# Pairing a minibinder with the strand of a phosphoglycerate mutase

A polar group buried in a protein interface gives up its hydrogen bonds to water and needs something in return. That is the problem posed by this site on a putative phosphoglycerate mutase from Solirubrobacter, where a strand, nearby loops and part of a helix present backbone groups, greasy side chains and charges close together. All the structures and binding outcomes here come from computation, and none has been measured.

The target sequence is: MTLTPPRILLVRHGQSTYNAHGRLQGQTDTPLSDAGRAEAEALRPFLPRCEQVVTSDLQRASETAALLGYPDAHRDPRWREIDLGGWAGRMISEFDDEQQGAWRGGPLHADDGESWAQFVARVGGALDELAAAGGEWLVVCHGGAIRAALTHVTGADPQTVIGPGNTSVTVLRPPFVERYAWTPGL

The starting binder, 68 residues long, is: MANKTKNNPFPKKLKPGEKYSFFELEESDPDDPSIVRVIVEIQDAKGRSRQEPLGRYRLEDDKLTKID

Here is the predicted structure of the unmutated complex.
Amino acid sequence: MTLTPPRILLVRHGQSTYNAHGRLQGQTDTPLSDAGRAEAEALRPFLPRCEQVVTSDLQRASETAALLGYPDAHRDPRWREIDLGGWAGRMISEFDDEQQGAWRGGPLHADDGESWAQFVARVGGALDELAAAGGEWLVVCHGGAIRAALTHVTGADPQTVIGPGNTSVTVLRPPFVERYAWTPGL
Amino acid sequence: MANKTKNNPFPKKLKPGEKYSFFELEESDPDDPSIVRVIVEIQDAKGRSRQEPLGRYRLEDDKLTKID
Repeated sequence: MTLTPPRILLVRHGQSTYNAHGRLQGQTDTPLSDAGRAEAEALRPFLPRCEQVVTSDLQRASETAALLGYPDAHRDPRWREIDLGGWAGRMISEFDDEQQGAWRGGPLHADDGESWAQFVARVGGALDELAAAGGEWLVVCHGGAIRAALTHVTGADPQTVIGPGNTSVTVLRPPFVERYAWTPGL
Repeated sequence: MANKTKNNPFPKKLKPGEKYSFFELEESDPDDPSIVRVIVEIQDAKGRSRQEPLGRYRLEDDKLTKID
């Protein structure tokens, strides 16, 4: 694709310990699982060499970036996952479909967490800054953040997509999506 | 009140309960980079996935226009 800059590659971090057990994370700073480290290492040969790299400041994202070859990448808290407040750490299965919309673009949110609109605004602001700087960017972040970035760039209803998998790659060329939720060797 | 101009990156209209699990624009014409092939993967309400090539589109400003 020969679309003009900017081009933004979004990678969801490798599997975390809470992912492995079906628990909500939000901004709880959970580590990668062993499987998550292996996933990140397996992704590395499929990515282009990136000169401009940013990560969420949560360890599962920064460690994924390190395993991709970017241990000193700038950490920006605007790329953090949606803040789920007191819901963090609970089993996903404890929540009904309407409540699960809280991290999938629906209207509900935890009382002490972020609304979807607040989340999109902060992720969108971070994305706009990268787009204005131009060139190709690698962002290592979270499933919700990628969904929020998609919403910001395209206006797509976030509830019409399946959340992107661990170590998936999404490529945005605002206002277009070049690729959503690609994973190697599937 | 500021309104966002929406680009729908997903040219296929979904049936109830369906969601996109994958999307890709792929170069289709070596002489015209605005011509792309669109491929989607859709998960139905029962969790079953299917991949659908949607054909070729012209990539213009803020939309995809079907060619064939």

The binder's first strand makes backbone hydrogen bonds with target T160 and I162 at one end, and with target E178 and Y180 further along. A binder loop containing F10 rests against the target's helix and loops. Each design mutates the running best and is compared with it.

## The binder's first strand

The first design carries S21E, and its predicted affinity for the target worsens sharply. Binder S21 sits against target I162, whereas the glutamate variant has no reliable bound structure. A longer, charged side chain probably fits poorly beside that hydrocarbon, where it would have to shed water.

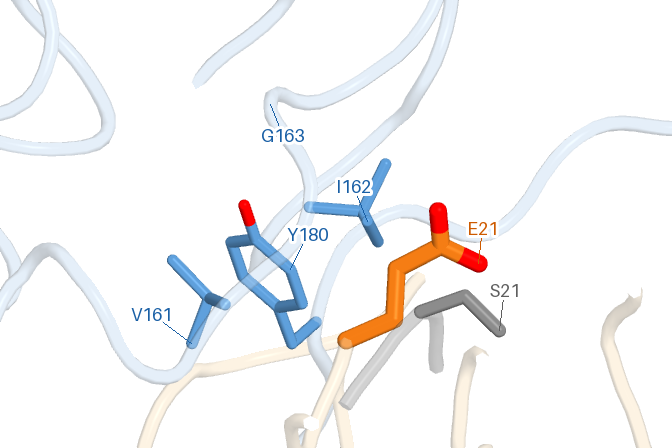
S21E laid onto the earlier design's pose near target V161, I162, G163 and Y180, with the old side chain gray, the new one orange and target residues blue. Dashes in these pictures mark polar contacts in a single prediction; the discussion ignores those that don't recur across predictions.

With Y20I, the modelled association with the target seems to improve. Like the tyrosine, binder I20 makes backbone hydrogen bonds with target T160 and I162, and it adds side-chain contact with V161. Isoleucine is hydrophobic and favors strands, which may suit this spot.

The binder's loop shifts too. N8 now touches target F176 and hydrogen-bonds to the backbone of P175 and V177, while P9 leaves T154 and V177, and F10 leaves V161. The gain could come from either region, and Y20I becomes the running best.

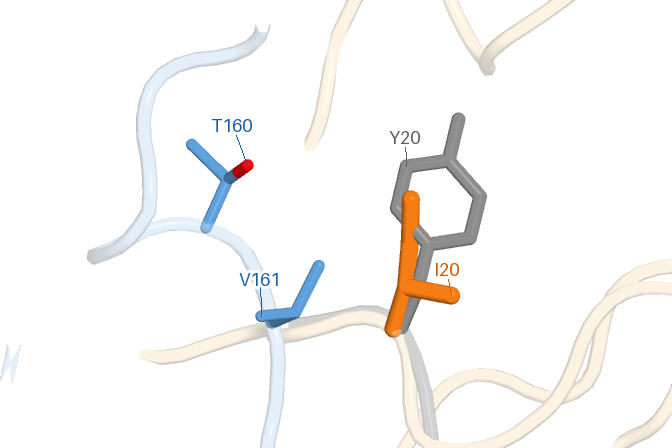
Y20I beside target T160 and V161.

Should E24P be made, recognition of the target is expected to deteriorate badly. Binder E24 forms a salt bridge with target R179, but with proline the complex cannot be placed with confidence. Proline lacks an amide hydrogen and restricts the backbone, so it may distort the strand that holds the neighboring contacts.

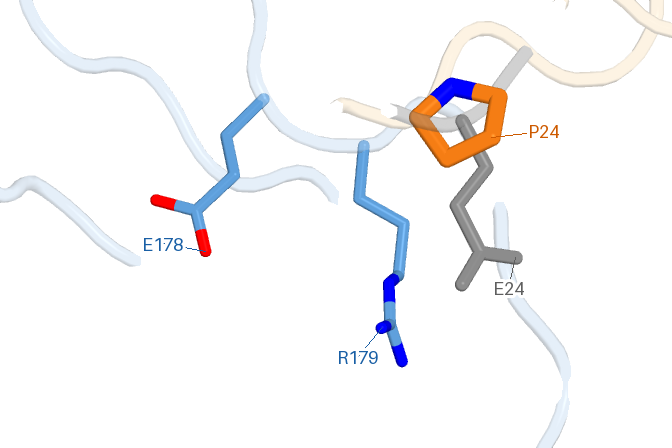
E24P with target E178 and R179.

The binder is altered by F23V, and its predicted grip is greatly loosened. Binder F23 lies against target V177 and shares backbone hydrogen bonding with Y180. Valine keeps that bonding and touches Y180, but no longer reaches V177. A close approach between two positive charges, binder K19 and target R104, also disappears, without rescuing the design. The ring's reach seems to matter even when the backbone pairs properly.

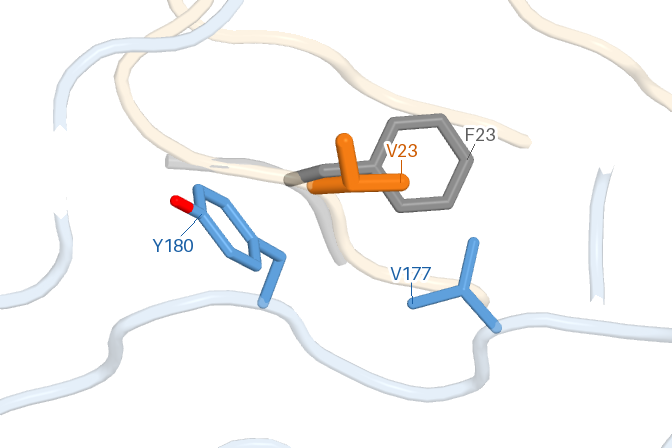
F23V between target V177 and Y180.

With F22D in place, the binder is predicted to fall far short of the running best. Binder F22 rests on target W182, one aromatic ring against another, and the aspartate variant yields no trustworthy pose. A small carboxylate cannot cover tryptophan's broad face and is a poor strand former, and either could explain the loss.

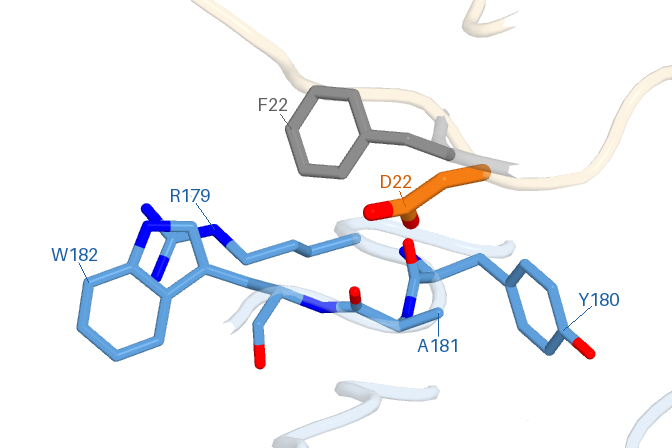
F22D overlaid on the earlier pose, with target R179, Y180, A181 and W182.

Next comes L25P, for which computed affinity drops steeply. Binder L25 both touches target E178 and hydrogen-bonds with its backbone. Proline keeps the touch but loses the bond, as might be expected of a residue with no amide hydrogen.

Elsewhere, binder N8 loses its bond to target V177 and K19 loses contact with V161. New contacts, from binder F10 to target L150 and V161 and from F23 to E178, apparently cannot make up for the broken pairing.

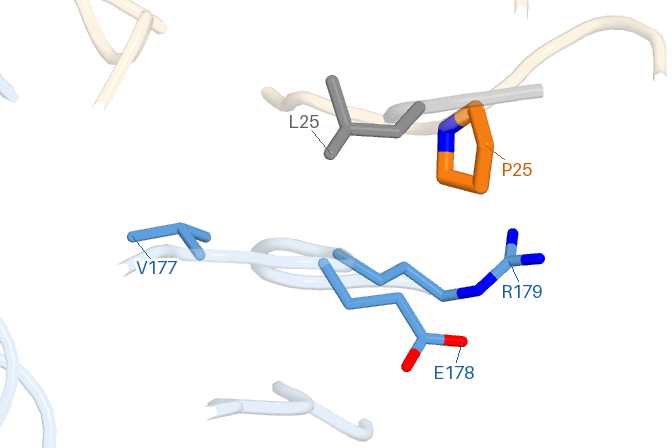
L25P alongside target V177, E178 and R179.

With L25F, the predicted association seems to hold. Phenylalanine preserves the backbone bond and side-chain contact with target E178, and also reaches F176, to no clear benefit. Together with the proline result, this suggests that position 25 depends more on its backbone than on the size of its hydrophobic side chain. The running best keeps leucine.

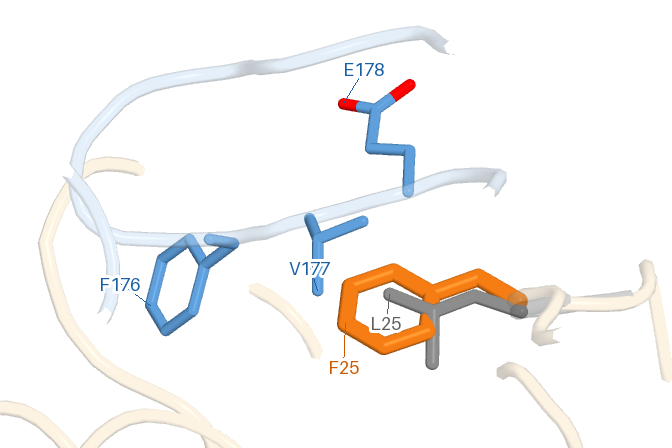
L25F next to target F176, V177 and E178.

## The loop and the strand that follows it

Should F10Q be made, the binder is predicted to recognize the target far less well. In the running best, the ring of loop residue F10 nestles against target T154 and A156. Glutamine leaves the binding mode uncertain, perhaps because its amide is a poor partner for the methyl groups on this patch.

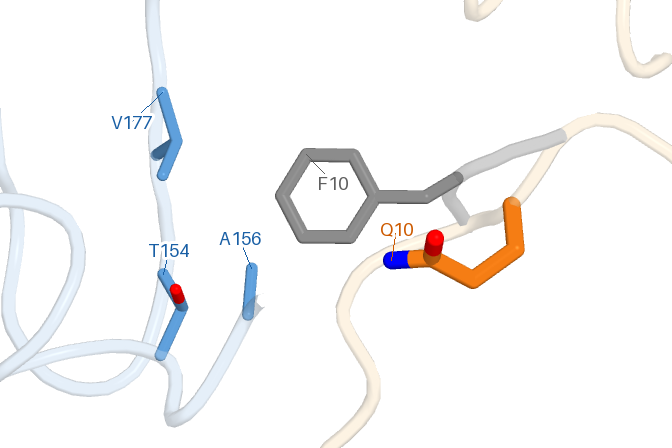
F10Q superimposed on the earlier pose, near target T154, A156 and V177.

Back on the first strand, E24Y changes the binder, and its modelled grip slackens considerably. No dependable complex emerges to replace the one in which binder E24 pairs with target R179. Tyrosine is comfortable in strands, so the trouble may be a bulky ring where a slender, flexible polar side chain meets the arginine.

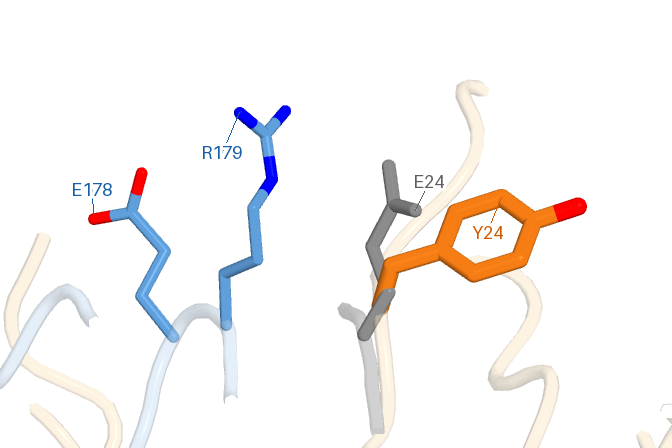
E24Y placed on the earlier pose beside target E178 and R179.

With F10L in place, the binder appears in prediction to underperform the running best. Where phenylalanine contacts target T154 and A156, leucine only grazes A156. Binder N8 also loses its hydrogen bond to target P175, while F22 gains contact with R179. The loss is milder than with glutamine, suggesting that hydrophobic character helps here but that leucine is too small to fill the space.

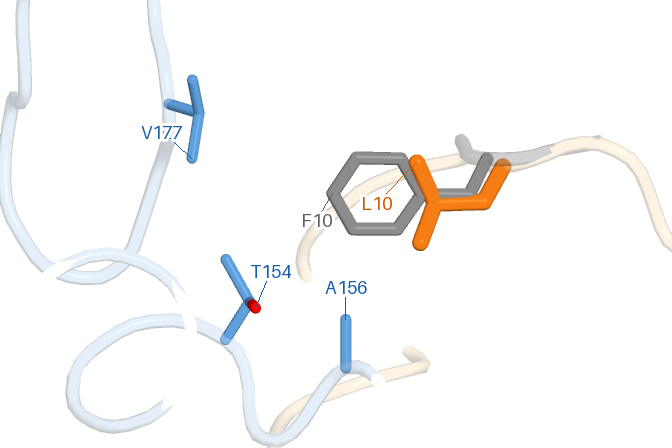
F10L facing target T154, A156 and V177.

The next design introduces N8Y, and predicted affinity worsens. Binder N8 touches target F176 and hydrogen-bonds to the backbone of P175 and V177. Tyrosine retains the V177 bond and spreads across T154, F176 and V177, and binder F22 picks up R179, but the P175 bond is gone. The broader contact seems a poor trade for a well-placed hydrogen bond.

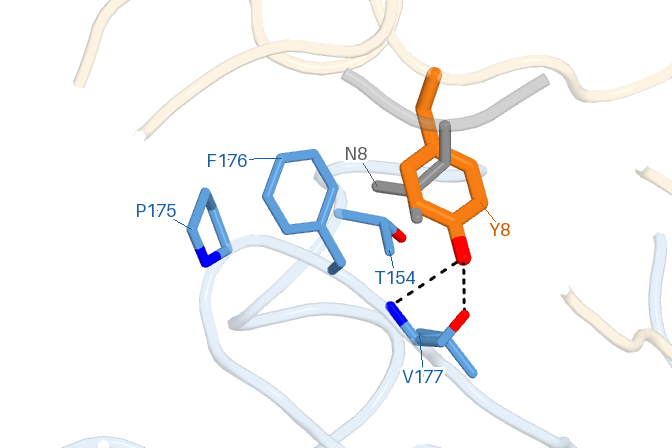
N8Y among target T154, P175, F176 and V177.

With N8D, the computed association seems to deteriorate severely. The binder no longer settles into a credible pose, although aspartate has almost the shape of asparagine. It lacks the side-chain hydrogen bond donor, however, and would likely turn a negative charge toward backbone oxygens around target P175 and V177.

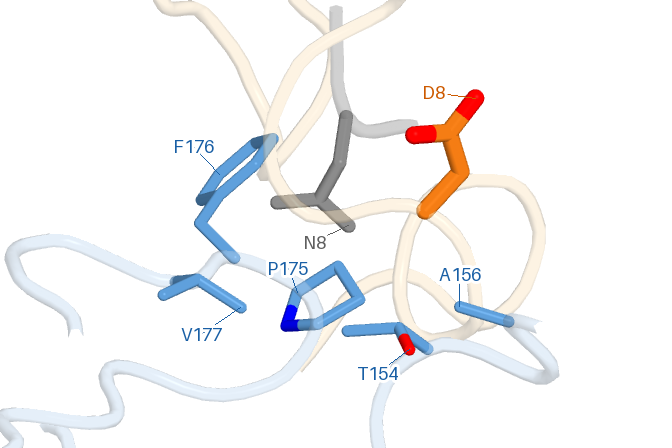
N8D mapped onto the earlier pose, with target T154, A156, P175, F176 and V177.

Should I20A be made, predicted recognition deteriorates markedly. Binder I20 leans on target V161 while its backbone pairs with T160 and I162, and alanine gives no convincing arrangement. It could in principle make the same backbone bonds, so the likelier losses are hydrophobic bulk and strand preference, both of which isoleucine and the original tyrosine supply.

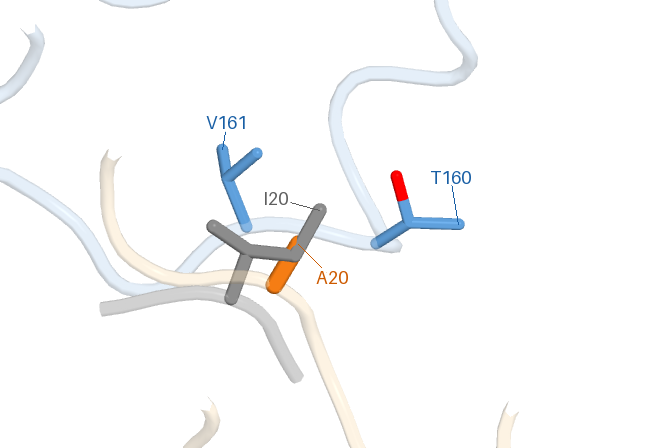
I20A set on the earlier pose by target T160 and V161.

The binder is altered by F23P, which is expected to loosen its grip drastically. The bound structure is left unresolved. Proline removes the ring that covers target V177, as valine does, and also the amide hydrogen available for pairing with Y180, so both roles of binder F23 are probably compromised.

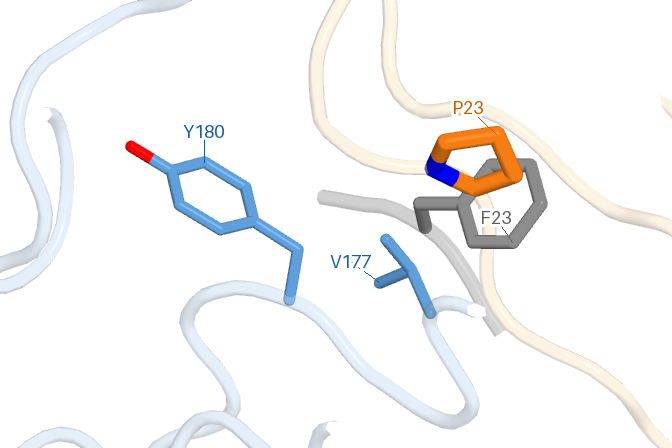
F23P drawn on the earlier pose with target V177 and Y180.

## The third strand, the loop and the first strand

With E60R in place, the binder is predicted to match the running best. On the binder's third strand, E60 just brushes target F176, and arginine makes no lasting contact with the target. Reversing the charge presumably matters little on the fringe of the interface. The mutation is not carried forward.

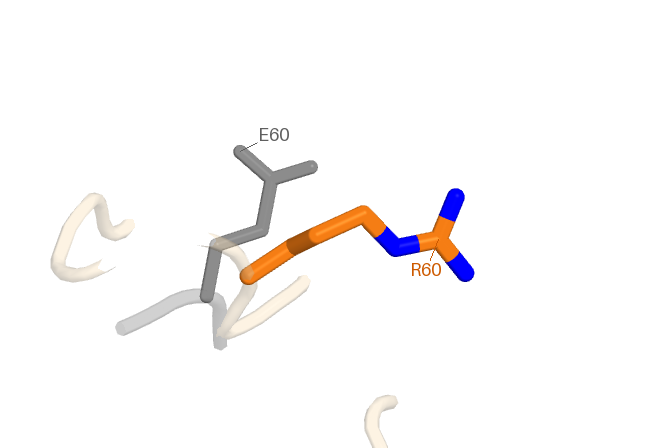
E60R, with no target residue close enough to be drawn.

For F10K, the calculation gives a much weaker affinity. Replacing the binder ring that sits on target T154 and A156 leaves no reliable pose. Lysine has a hydrocarbon stem, but it is narrow and ends in a charge. As with glutamine and leucine, the patch seems to miss a broad, nonpolar surface.

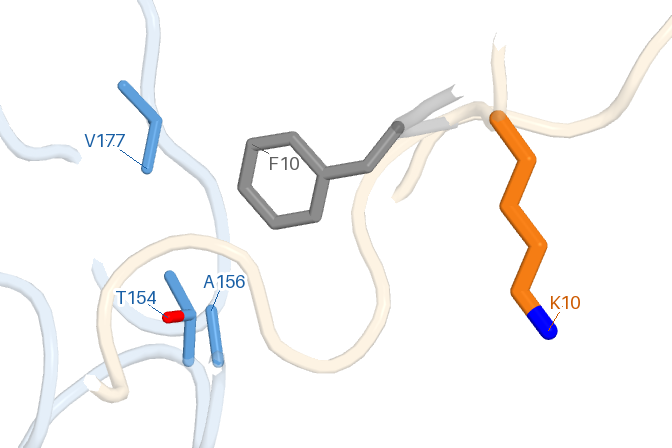
F10K laid over the earlier pose near target T154, A156 and V177.

With I20T, association with the target seems to weaken greatly in the model. The variant cannot be confidently positioned, whereas binder I20 sits against target V161. Threonine shares isoleucine's branching and strand preference but is smaller and carries a hydroxyl. Read alongside alanine, this points to nonpolar bulk as the main need at position 20.

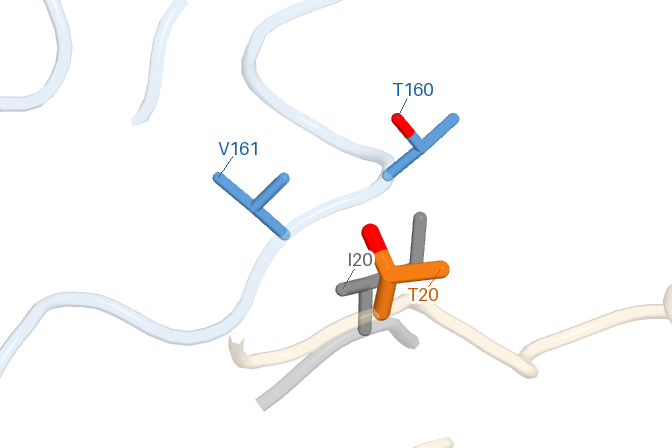
I20T overlaid on the earlier pose beside target T160 and V161.

Should E24Q be made, recognition of the target is predicted to improve. Binder E24's salt bridge with target R179 becomes a hydrogen bond from Q24. Binder F10 gains contact with target L150 and V161 and L25 reaches F176, while N8 gives up its bond to V177.

The negative charge is evidently dispensable. Glutamine keeps the length and polarity that proline and tyrosine do not reproduce, and neutrality may help near target E178, though the contacts do not establish why it does better. E24Q joins the running best.

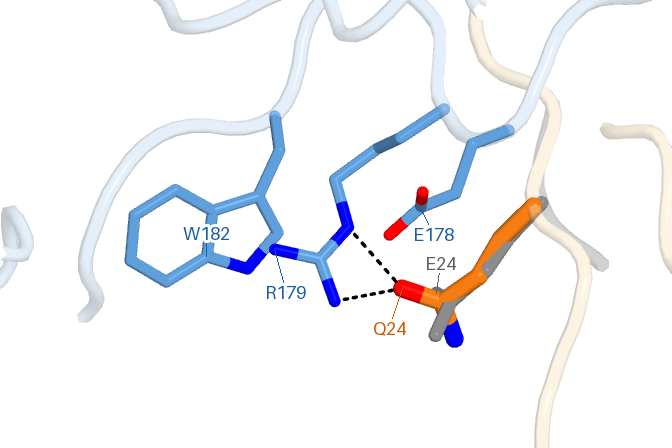
E24Q with target E178, R179 and W182.

## The interface as a whole

The best design overall is Y20I+E24Q, which has a confidently modelled interface and is predicted to bind better than the starting binder.

Its sequence is: MANKTKNNPFPKKLKPGEKISFFQLEESDPDDPSIVRVIVEIQDAKGRSRQEPLGRYRLEDDKLTKID

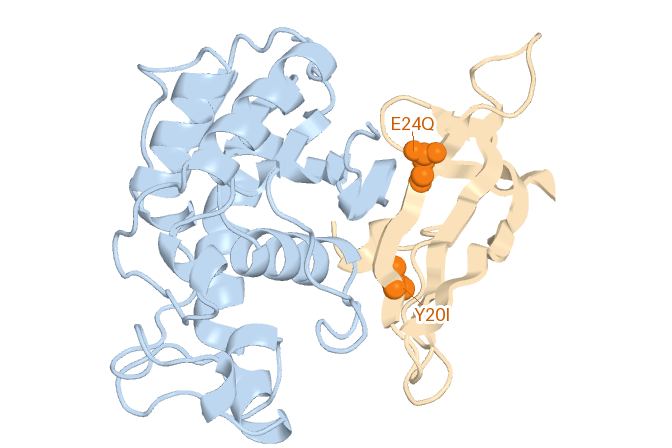
The final complex, with the target pale blue, the binder pale orange and the side chains that differ from the start as orange spheres.

The predictions favor a binder strand whose backbone pairs with the target at three positions: 20 with target T160 and I162, 23 with Y180, and 25 with E178. Position 20 does best with a substantial hydrophobic side chain such as isoleucine, although its contact with V161 does not persist in the final model. Position 25 accepts leucine or phenylalanine.

Three binder phenylalanines appear to carry much of the nonpolar contact. F22 covers target W182, F23 covers V177, and F10 lies among L150, T154, A156, V161 and V177. Among the polar positions, the predictions favor serine at 21 beside target I162, asparagine at 8 bonded to the P175 backbone, and glutamine at 24 facing R179. Position 60 takes either charge.

The changes to avoid, by these calculations, are proline at 23 through 25, negative charge at 8, 21 or 22, bulky rings at 8 or 24, and smaller or more polar replacements for the phenylalanines and I20.